The target is the Rieske iron-sulfur subunit of the cytochrome bc1 complex from Actinomycetes.

Target sequence: MGLGLLAACSTGGDGGPRATPGGPLVALADVPVGGSVAVTTAAGDRIVVAQPTAGRVVAFSAICTHMRCTVAPDGELLRCPCHGSVFEAATGAVVDGPATEPLRAHPVRVEGDGVVEAST

Starting nanobody, numbered sequentially along the chain, as is the target: EVQLVESGGGLVQAGESLRLSCAASGSISGALAVGWYRQPPGKQREGVAAIYKSGSTYYAESVKGRFAISKANAKNTVYLQMNSLRPEDTAVYYCKVYIGGRSYWGQGTQVTVSS

The predicted pose of the binder on its target:
Amino acid sequence: MGLGLLAACSTGGDGGPRATPGGPLVALADVPVGGSVAVTTAAGDRIVVAQPTAGRVVAFSAICTHMRCTVAPDGELLRCPCHGSVFEAATGAVVDGPATEPLRAHPVRVEGDGVVEAST
Amino acid sequence: EVQLVESGGGLVQAGESLRLSCAASGSISGALAVGWYRQPPGKQREGVAAIYKSGSTYYAESVKGRFAISKANAKNTVYLQMNSLRPEDTAVYYCKVYIGGRSYWGQGTQVTVSS
Repeated sequence: MGLGLLAACSTGGDGGPRATPGGPLVALADVPVGGSVAVTTAAGDRIVVAQPTAGRVVAFSAICTHMRCTVAPDGELLRCPCHGSVFEAATGAVVDGPATEPLRAHPVRVEGDGVVEAST
Repeated sequence: EVQLVESGGGLVQAGESLRLSCAASGSISGALAVGWYRQPPGKQREGVAAIYKSGSTYYAESVKGRFAISKANAKNTVYLQMNSLRPEDTAVYYCKVYIGGRSYWGQGTQVTVSS
């Protein structure tokens, strides 16, 4: 089906492009201020990285808390395609159900020009 | 703290139309989501329609093509145009606004559609 060249091994389907091991999750400049982008970590975790205000980043699991579909960015919101749950990108809080629990936080920080996972 | 007051409900015959209004006591221009839910008799409250700040809309499958949500930010009002009404649309309809990290709900307006 619509395969590109051999590079069609991209796995950016549900969860966004997969980060390179040892590299950043995403370039800071690629995260919309007031919005978010989908990223898959090198370990395979599907997350969204949001930039609520310039230079400040947060991230959450992209796994919807209702039925574990993958949420997609939609401006300041995240929308679950399965049953229409909606979350606030800046906080992971539920905006519209049927989900009732917020998205799980995924700690990140800015390092240089990129966004990286923050370990404690 | 936003207060929401719904109006426009009533009794109508199947196939007729109603327009619901939801007046907000304060500005809703910063709301991330505005929308309508309904609670049919003896059932759980369910989402009907929403407008998100991005411009995206949501409609429950049962109302697509029949209902239209809109808002007038200058009037702090959310509307639901309900066309081709059916008996299964009978419910209490609630307005909801998500703003400032909180959900605010109206007290509801009854819509009854007789066959």

All structures and binding outcomes here are computed, and none is measured in a laboratory.

## Round 1: Positions 32 and 98

The binder replacements Leu32Tyr and Tyr98Leu are predicted to weaken binding greatly. In the starting design, which is the first template, Leu32 of CDR1 lies against the target's Glu76, Leu77 and Glu88. Tyr98 of CDR3 hydrogen-bonds to target Glu88 and rests on Val95. The variant has no reliable placement on the target. Added bulk at 32 or the missing hydroxyl at 98 could be responsible.

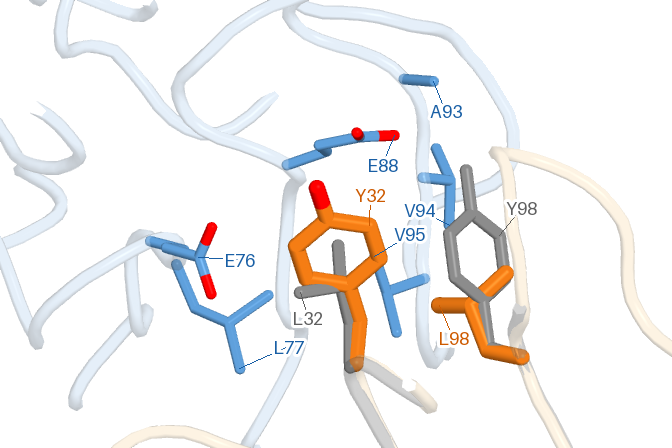
Leu32Tyr and Tyr98Leu laid onto the template's pose near target Glu76, Leu77, Glu88 and Val95, with old side chains gray, new ones orange and target residues blue. In every panel, a dashed line is a polar contact in that particular model; the description keeps to bonds found in a majority of the models.

## Round 2: Positions 52 and 98

For Tyr52Arg with Tyr98Phe, the predicted binding outlook is strongly negative. The template's Tyr52, in CDR2, covers target Leu77, Arg79 and Val86 and hydrogen-bonds to Asp96. Arginine would bring a positive charge near Arg79, while phenylalanine cannot hydrogen-bond to Glu88. Either might explain why no dependable complex emerges.

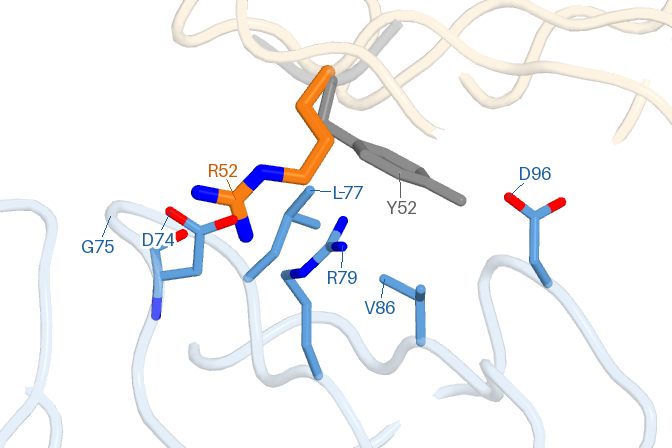
Tyr52Arg laid onto the template's pose, near target Leu77, Arg79, Val86 and Asp96.

## Round 3: Positions 30 and 33

Gly30Asp with Ala33Leu is expected to leave the nanobody better able to bind. In CDR1, position 30 makes no lasting contact before or after, but Leu33 settles against target Val95 and Asp96, which alanine only grazes. Filling this space is the likelier cause, although neither replacement is tested alone.

Binder Tyr37 and Tyr98 now also press against their hydrogen-bond partners, target Asp96 and Glu88 respectively. In exchange, binder Tyr52 and Ser56 lose hydrogen bonds to target Asp96 and Asp74, and binder Lys53 no longer lies snugly against Glu76. This variant becomes the template.

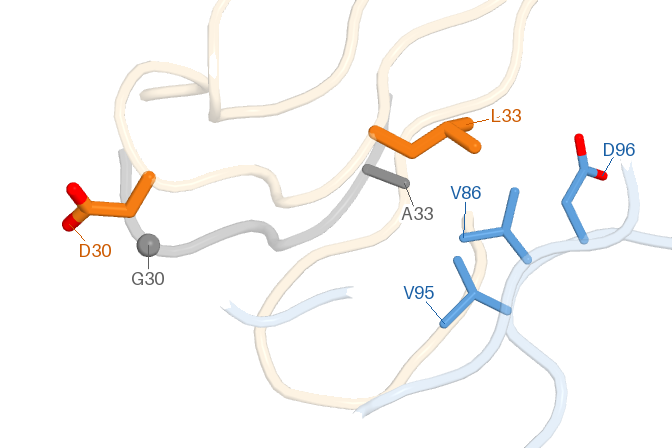
Ala33Leu and Gly30Asp, with target Val86, Val95 and Asp96.

## Round 4: Positions 98 and 101

What Tyr98Phe and Gly101Ala do to predicted binding is weaken it sharply. Phenylalanine keeps the ring that meets target Val95 but lacks the hydroxyl that bonds to Glu88. Alanine adds a methyl group where CDR3 Gly101 just brushes that same glutamate. The variant cannot be docked with confidence, and the two effects cannot be separated.

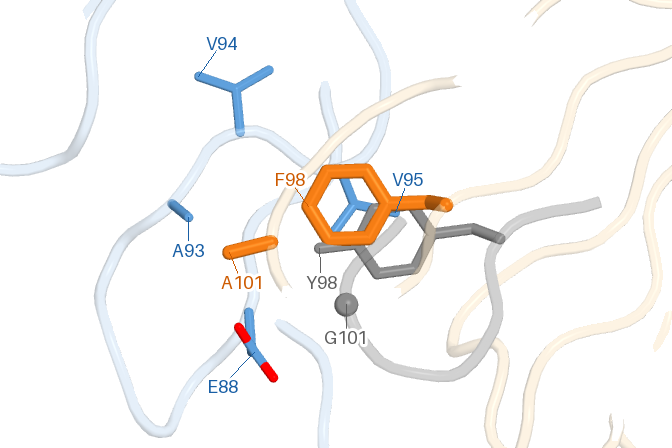
Tyr98Phe and Gly101Ala beside target Glu88 and Val95.

## Round 5: Position 52

The computed binding outlook for Tyr52Asp is negative. Aspartate forms a salt bridge with target Arg79 but gives up the ring's contact with Leu77 and Val86. Binder Tyr58 comes to rest against Arg79, and binder Ser54 loses its hydrogen bond to Asp74. In this setting, the new ion pair apparently does not repay what is lost.

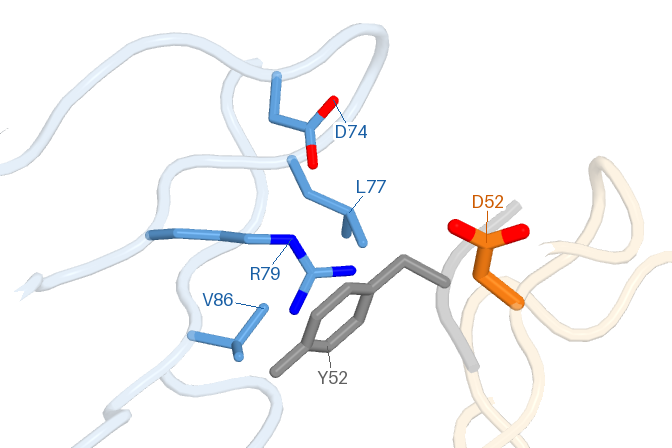
Tyr52Asp among target Asp74, Leu77, Arg79 and Val86.

## Round 6: Positions 52 and 98

The variant carrying Tyr52Trp and Tyr98Glu is predicted to be far less able to bind. No credible arrangement is found, so the causes are conjecture. Tryptophan may be too large for the tyrosine's place over target Leu77, Arg79 and Val86, and glutamate at 98 would face target Glu88 with a like charge.

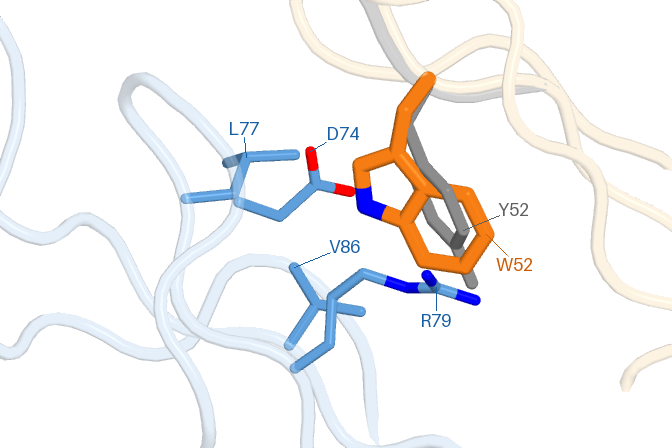
Tyr52Trp laid onto the template's pose, with target Leu77, Arg79 and Val86.

## Round 7: Position 101

Gly101Ile, on its own, greatly weakens predicted binding. The glycine makes only glancing contact with target Glu88, yet with isoleucine the nanobody has no well-defined position. There may be no room for a side chain, or CDR3 may need a backbone conformation that glycine alone adopts easily. Either reading also fits the alanine variant of round 4.

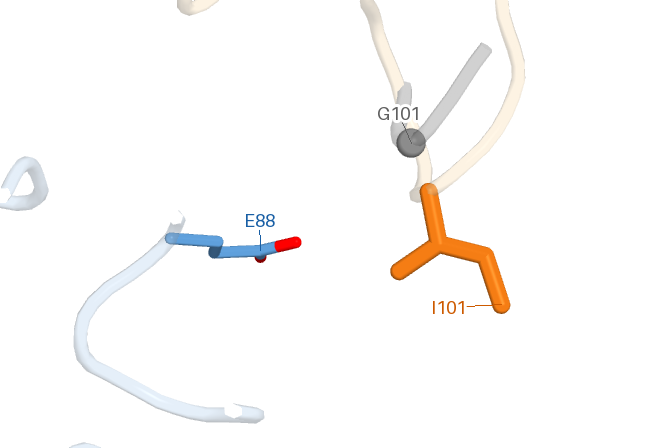
Gly101Ile next to target Glu88.

## Round 8: Position 100

For Gly100Ser, the predicted outlook is about neutral. Neither glycine nor serine holds a steady contact with the target, so a small side chain here seems to have little to gain or disturb. The template keeps its glycine.

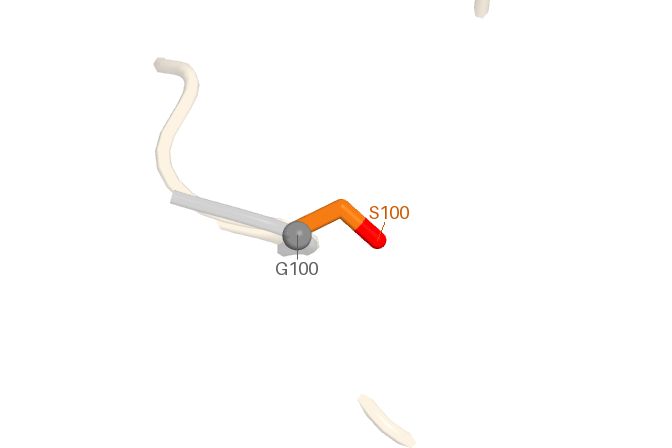
Gly100Ser, with no target residue near enough to be drawn.

## Round 9: Positions 52 and 58

Tyr52Asp with Tyr58Lys is expected to leave the binder better able to engage its target. Asp52 again trades aromatic packing for a salt bridge to target Arg79, and it sits near the like-charged Asp74. Position 58, also in CDR2, goes from a tyrosine against target Gly84 to a lysine lying along Arg79, despite their shared positive charge. Binder Ser54 loses its bond to Asp74, while Leu33 and Tyr98 ease away from target Asp96 and Glu88.

Since Asp52 alone is unfavorable in round 5, the lysine makes the difference in this pair. It may help balance the aspartate's charge, though the contacts do not establish this. Both replacements enter the template.

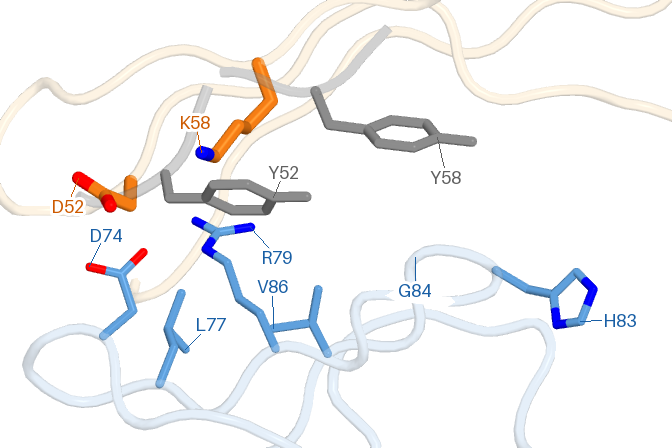
Tyr52Asp and Tyr58Lys, with target Asp74, Arg79, Gly84 and Val86.

## Round 10: Position 32

What Leu32Ser does to binding, in the prediction, is weaken it severely. Leucine spans target Glu76, Leu77 and Glu88, where it can meet both the leucine and the carbon stems of the glutamates. Serine is short and polar, and the variant finds no trustworthy fit, which suggests that this nonpolar contact anchors CDR1.

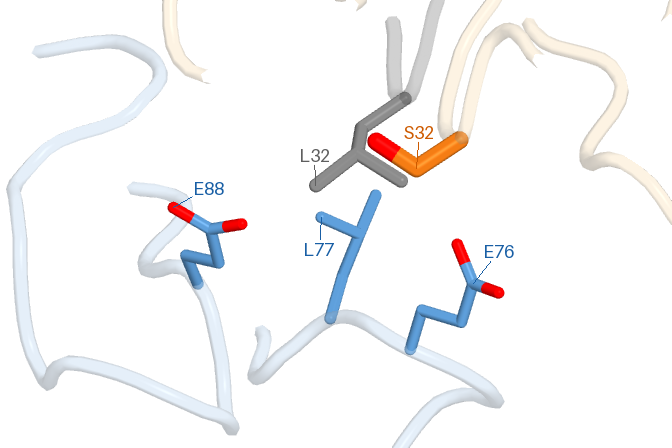
Leu32Ser facing target Glu76, Leu77 and Glu88.

## Round 11: Positions 58 and 98

The modelled binding outlook for Lys58Glu with Tyr98Met is very poor. Glutamate might seem a better partner than lysine for target Arg79, but the complex becomes too uncertain to show any such pairing. Methionine meanwhile offers neither the ring against target Val95 nor the hydroxyl for Glu88. Either change may contribute.

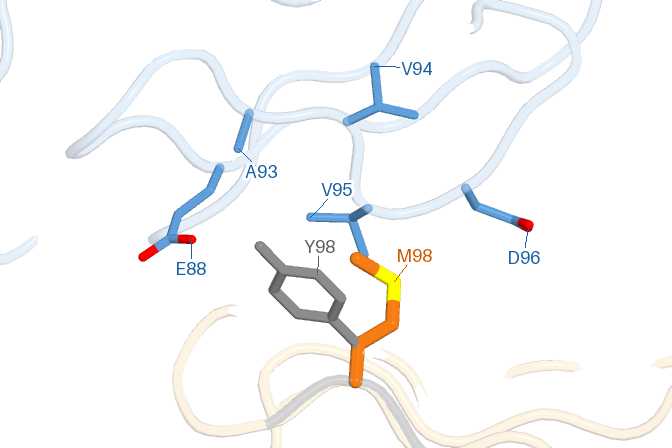
Tyr98Met laid onto the template's pose, near target Glu88 and Val95.

## Round 12: Positions 32 and 103

Leu32Phe with Ser103Asn is predicted to leave the nanobody much less able to bind. Phe32 retains leucine's contacts with target Glu76, Leu77 and Glu88. Asn103, in CDR3, hydrogen-bonds to the backbone of target Val95, which serine scarcely reaches, and binder Leu33 regains contact with Asp96. These contacts do not explain the decline.

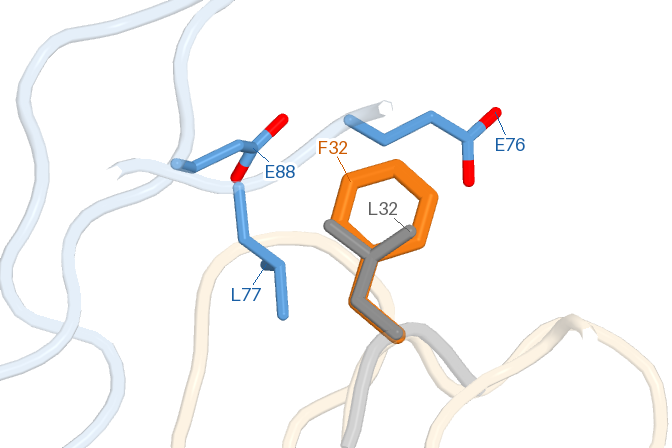
Leu32Phe against target Glu76, Leu77 and Glu88.

## Round 13: Position 96

Lys96His weakens predicted binding drastically. The binder's Lys96, in CDR3, hydrogen-bonds to the backbone of target Val95 and forms a salt bridge with the target's Asp96. Histidine is shorter and mostly uncharged at neutral pH, so it probably cannot do either job well. The variant has no convincing bound position.

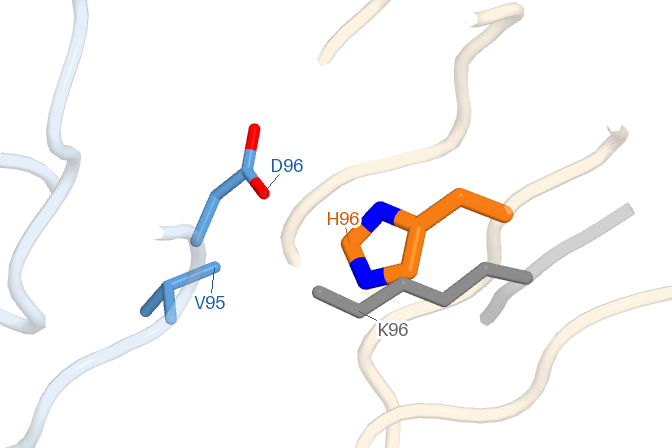
Binder Lys96His beside target Val95 and Asp96.

## Round 14: Positions 32 and 52

With Leu32Phe and Asp52Glu, the predicted outlook is strongly negative. Phe32 touches the same target residues as leucine, and Glu52 keeps the salt bridge to Arg79 without lying close to Asp74. However, the nanobody shifts: its Lys58 leaves Arg79 to pair with target Asp96, which Leu33 also meets. Phe32 is common to this variant and that of round 12, so its bulk is a suspect, though the longer acid may also contribute.

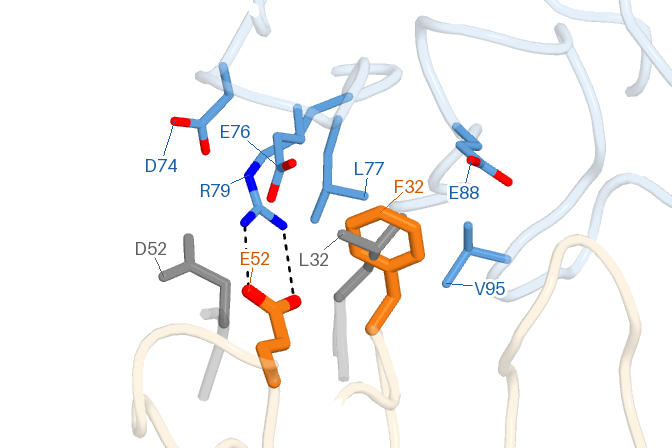
Leu32Phe and Asp52Glu, with target Asp74, Glu76, Leu77, Arg79 and Glu88.

## Round 15: Positions 52 and 98

The Asp52Ser and Tyr98Ile variant is expected to be far less able to bind. Serine removes the charge that pairs with target Arg79, and isoleucine, though nonpolar enough for Val95, cannot hydrogen-bond to Glu88. As with every earlier variant lacking Tyr98, the placement is unreliable.

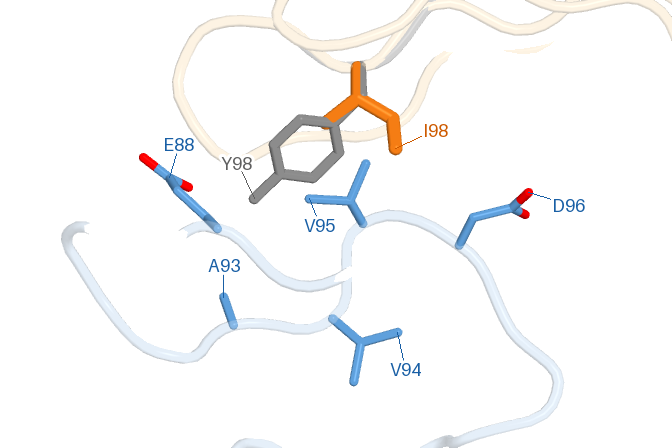
Tyr98Ile laid onto the template's pose, near target Glu88 and Val95.

## Round 16: Positions 32 and 52

What Leu32Pro and Asp52Lys do to computed binding is weaken it heavily. Proline constrains the CDR1 backbone and lacks leucine's reach across target Glu76, Leu77 and Glu88. Lysine reverses the charge facing Arg79. Either could account for the lack of a well-determined complex.

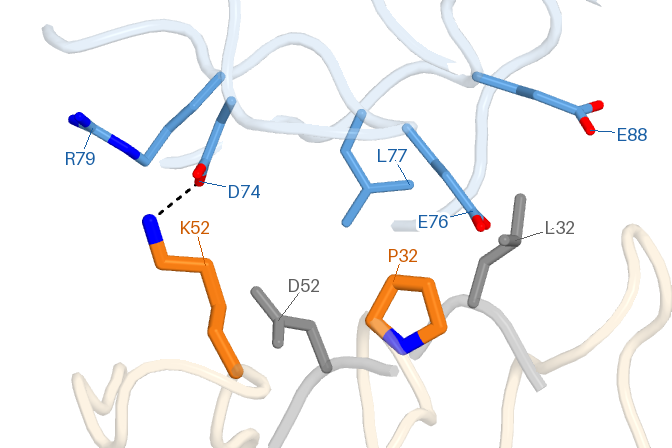
Leu32Pro and Asp52Lys, with target Glu76, Leu77, Arg79 and Glu88.

## Round 17: Position 58

For Lys58Asp, the predicted binding outlook is negative. Lysine lies along target Arg79, whereas aspartate hardly reaches it and forms no salt bridge. The long side chain may matter more than a complementary charge, or a second acid may be unwelcome near binder Asp52.

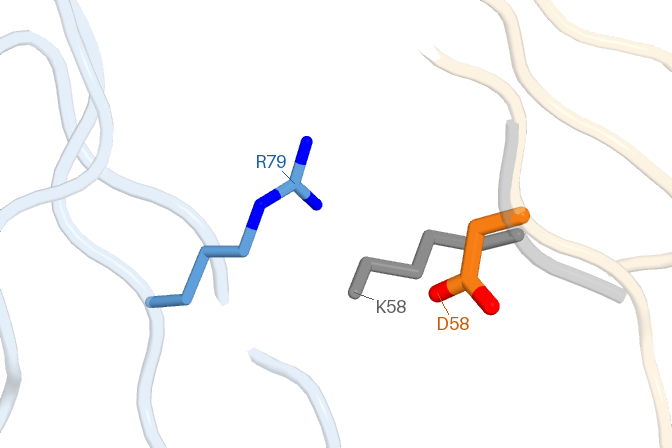
Lys58Asp beside target Arg79.

## Round 18: Positions 52 and 102

Asp52Tyr with Arg102Lys is expected to leave the binder less able to hold the target. The restored tyrosine covers target Leu77, Arg79 and Val86 and hydrogen-bonds to Asp96, while CDR3 position 102 makes no persistent contact in either form. Binder Leu33 meets target Asp96, Ser56 bonds to Arg79, and Lys58 leaves Arg79 for the backbone of Gly84.

The salt bridges from binder Asp52 to Arg79 and from binder Lys96 to target Asp96 both disappear, which plausibly outweighs these gains. This suggests that Lys58 works best alongside Asp52, although an effect of Lys102 is not excluded.

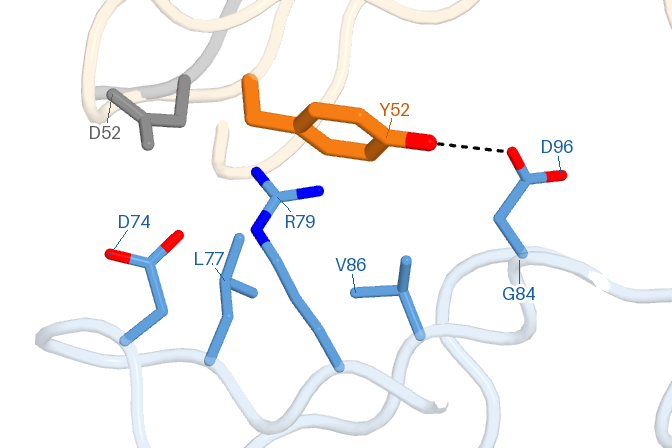
Asp52Tyr among target Leu77, Arg79, Val86 and Asp96.

## Round 19: Position 103

Ser103Asn strengthens predicted binding. Serine only skims target Val95, while the longer asparagine hydrogen-bonds to its backbone, the probable source of the gain. Because the replacement is favorable alone, the decline in round 12 points to Phe32, at least in that pairing. Asn103 joins the template.

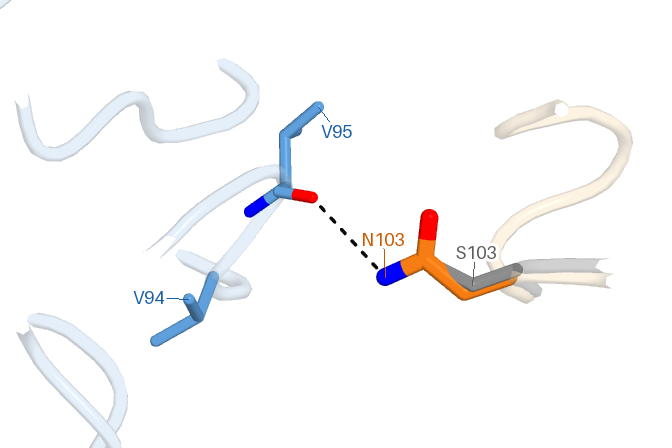
Ser103Asn beside target Val94 and Val95.

## The resulting design

The best design overall carries Gly30Asp, Ala33Leu, Tyr52Asp, Tyr58Lys and Ser103Asn. It is predicted to bind far better than the starting nanobody, with a confidently modelled interface.

Its sequence: EVQLVESGGGLVQAGESLRLSCAASGSISDALLVGWYRQPPGKQREGVAAIDKSGSTKYAESVKGRFAISKANAKNTVYLQMNSLRPEDTAVYYCKVYIGGRNYWGQGTQVTVSS

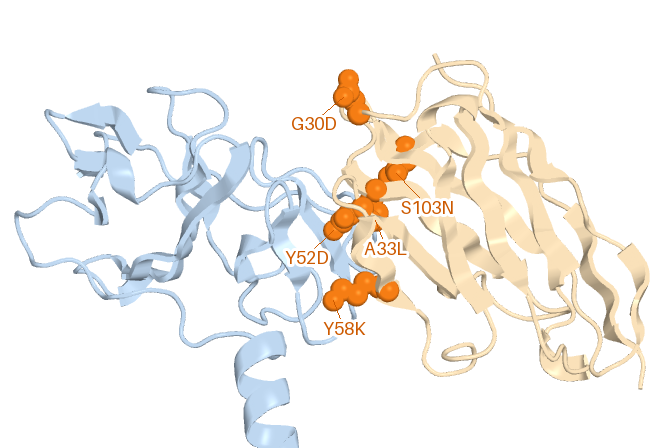
The whole final complex, with the target pale blue, the binder pale orange and the side chains that differ from the start as orange spheres.

## What the predictions favor

At the target loop bearing Val95 and Asp96, the predictions favor close packing combined with polar bonds. Binder Leu33 supplies packing, Lys96 and Asn103 bond to the Val95 backbone, Lys96 pairs with Asp96, and framework Tyr37 hydrogen-bonds to it.

Across target Glu76, Leu77 and Glu88, they favor a medium-sized aliphatic side chain, Leu32, with binder Lys53 forming a salt bridge to Glu76. Tyr98 links Glu88 to Val95 through its hydroxyl and ring. Every variant lacking it fares far worse, though each carries a second replacement.

At target Arg79, they favor a short acid at binder position 52 together with a long lysine at 58, despite the nearby like charges.

The changes to avoid are a small polar residue or an aromatic ring at 32, histidine at 96, bulk at Gly101, aspartate at 58, and Asp52 without its lysine partner.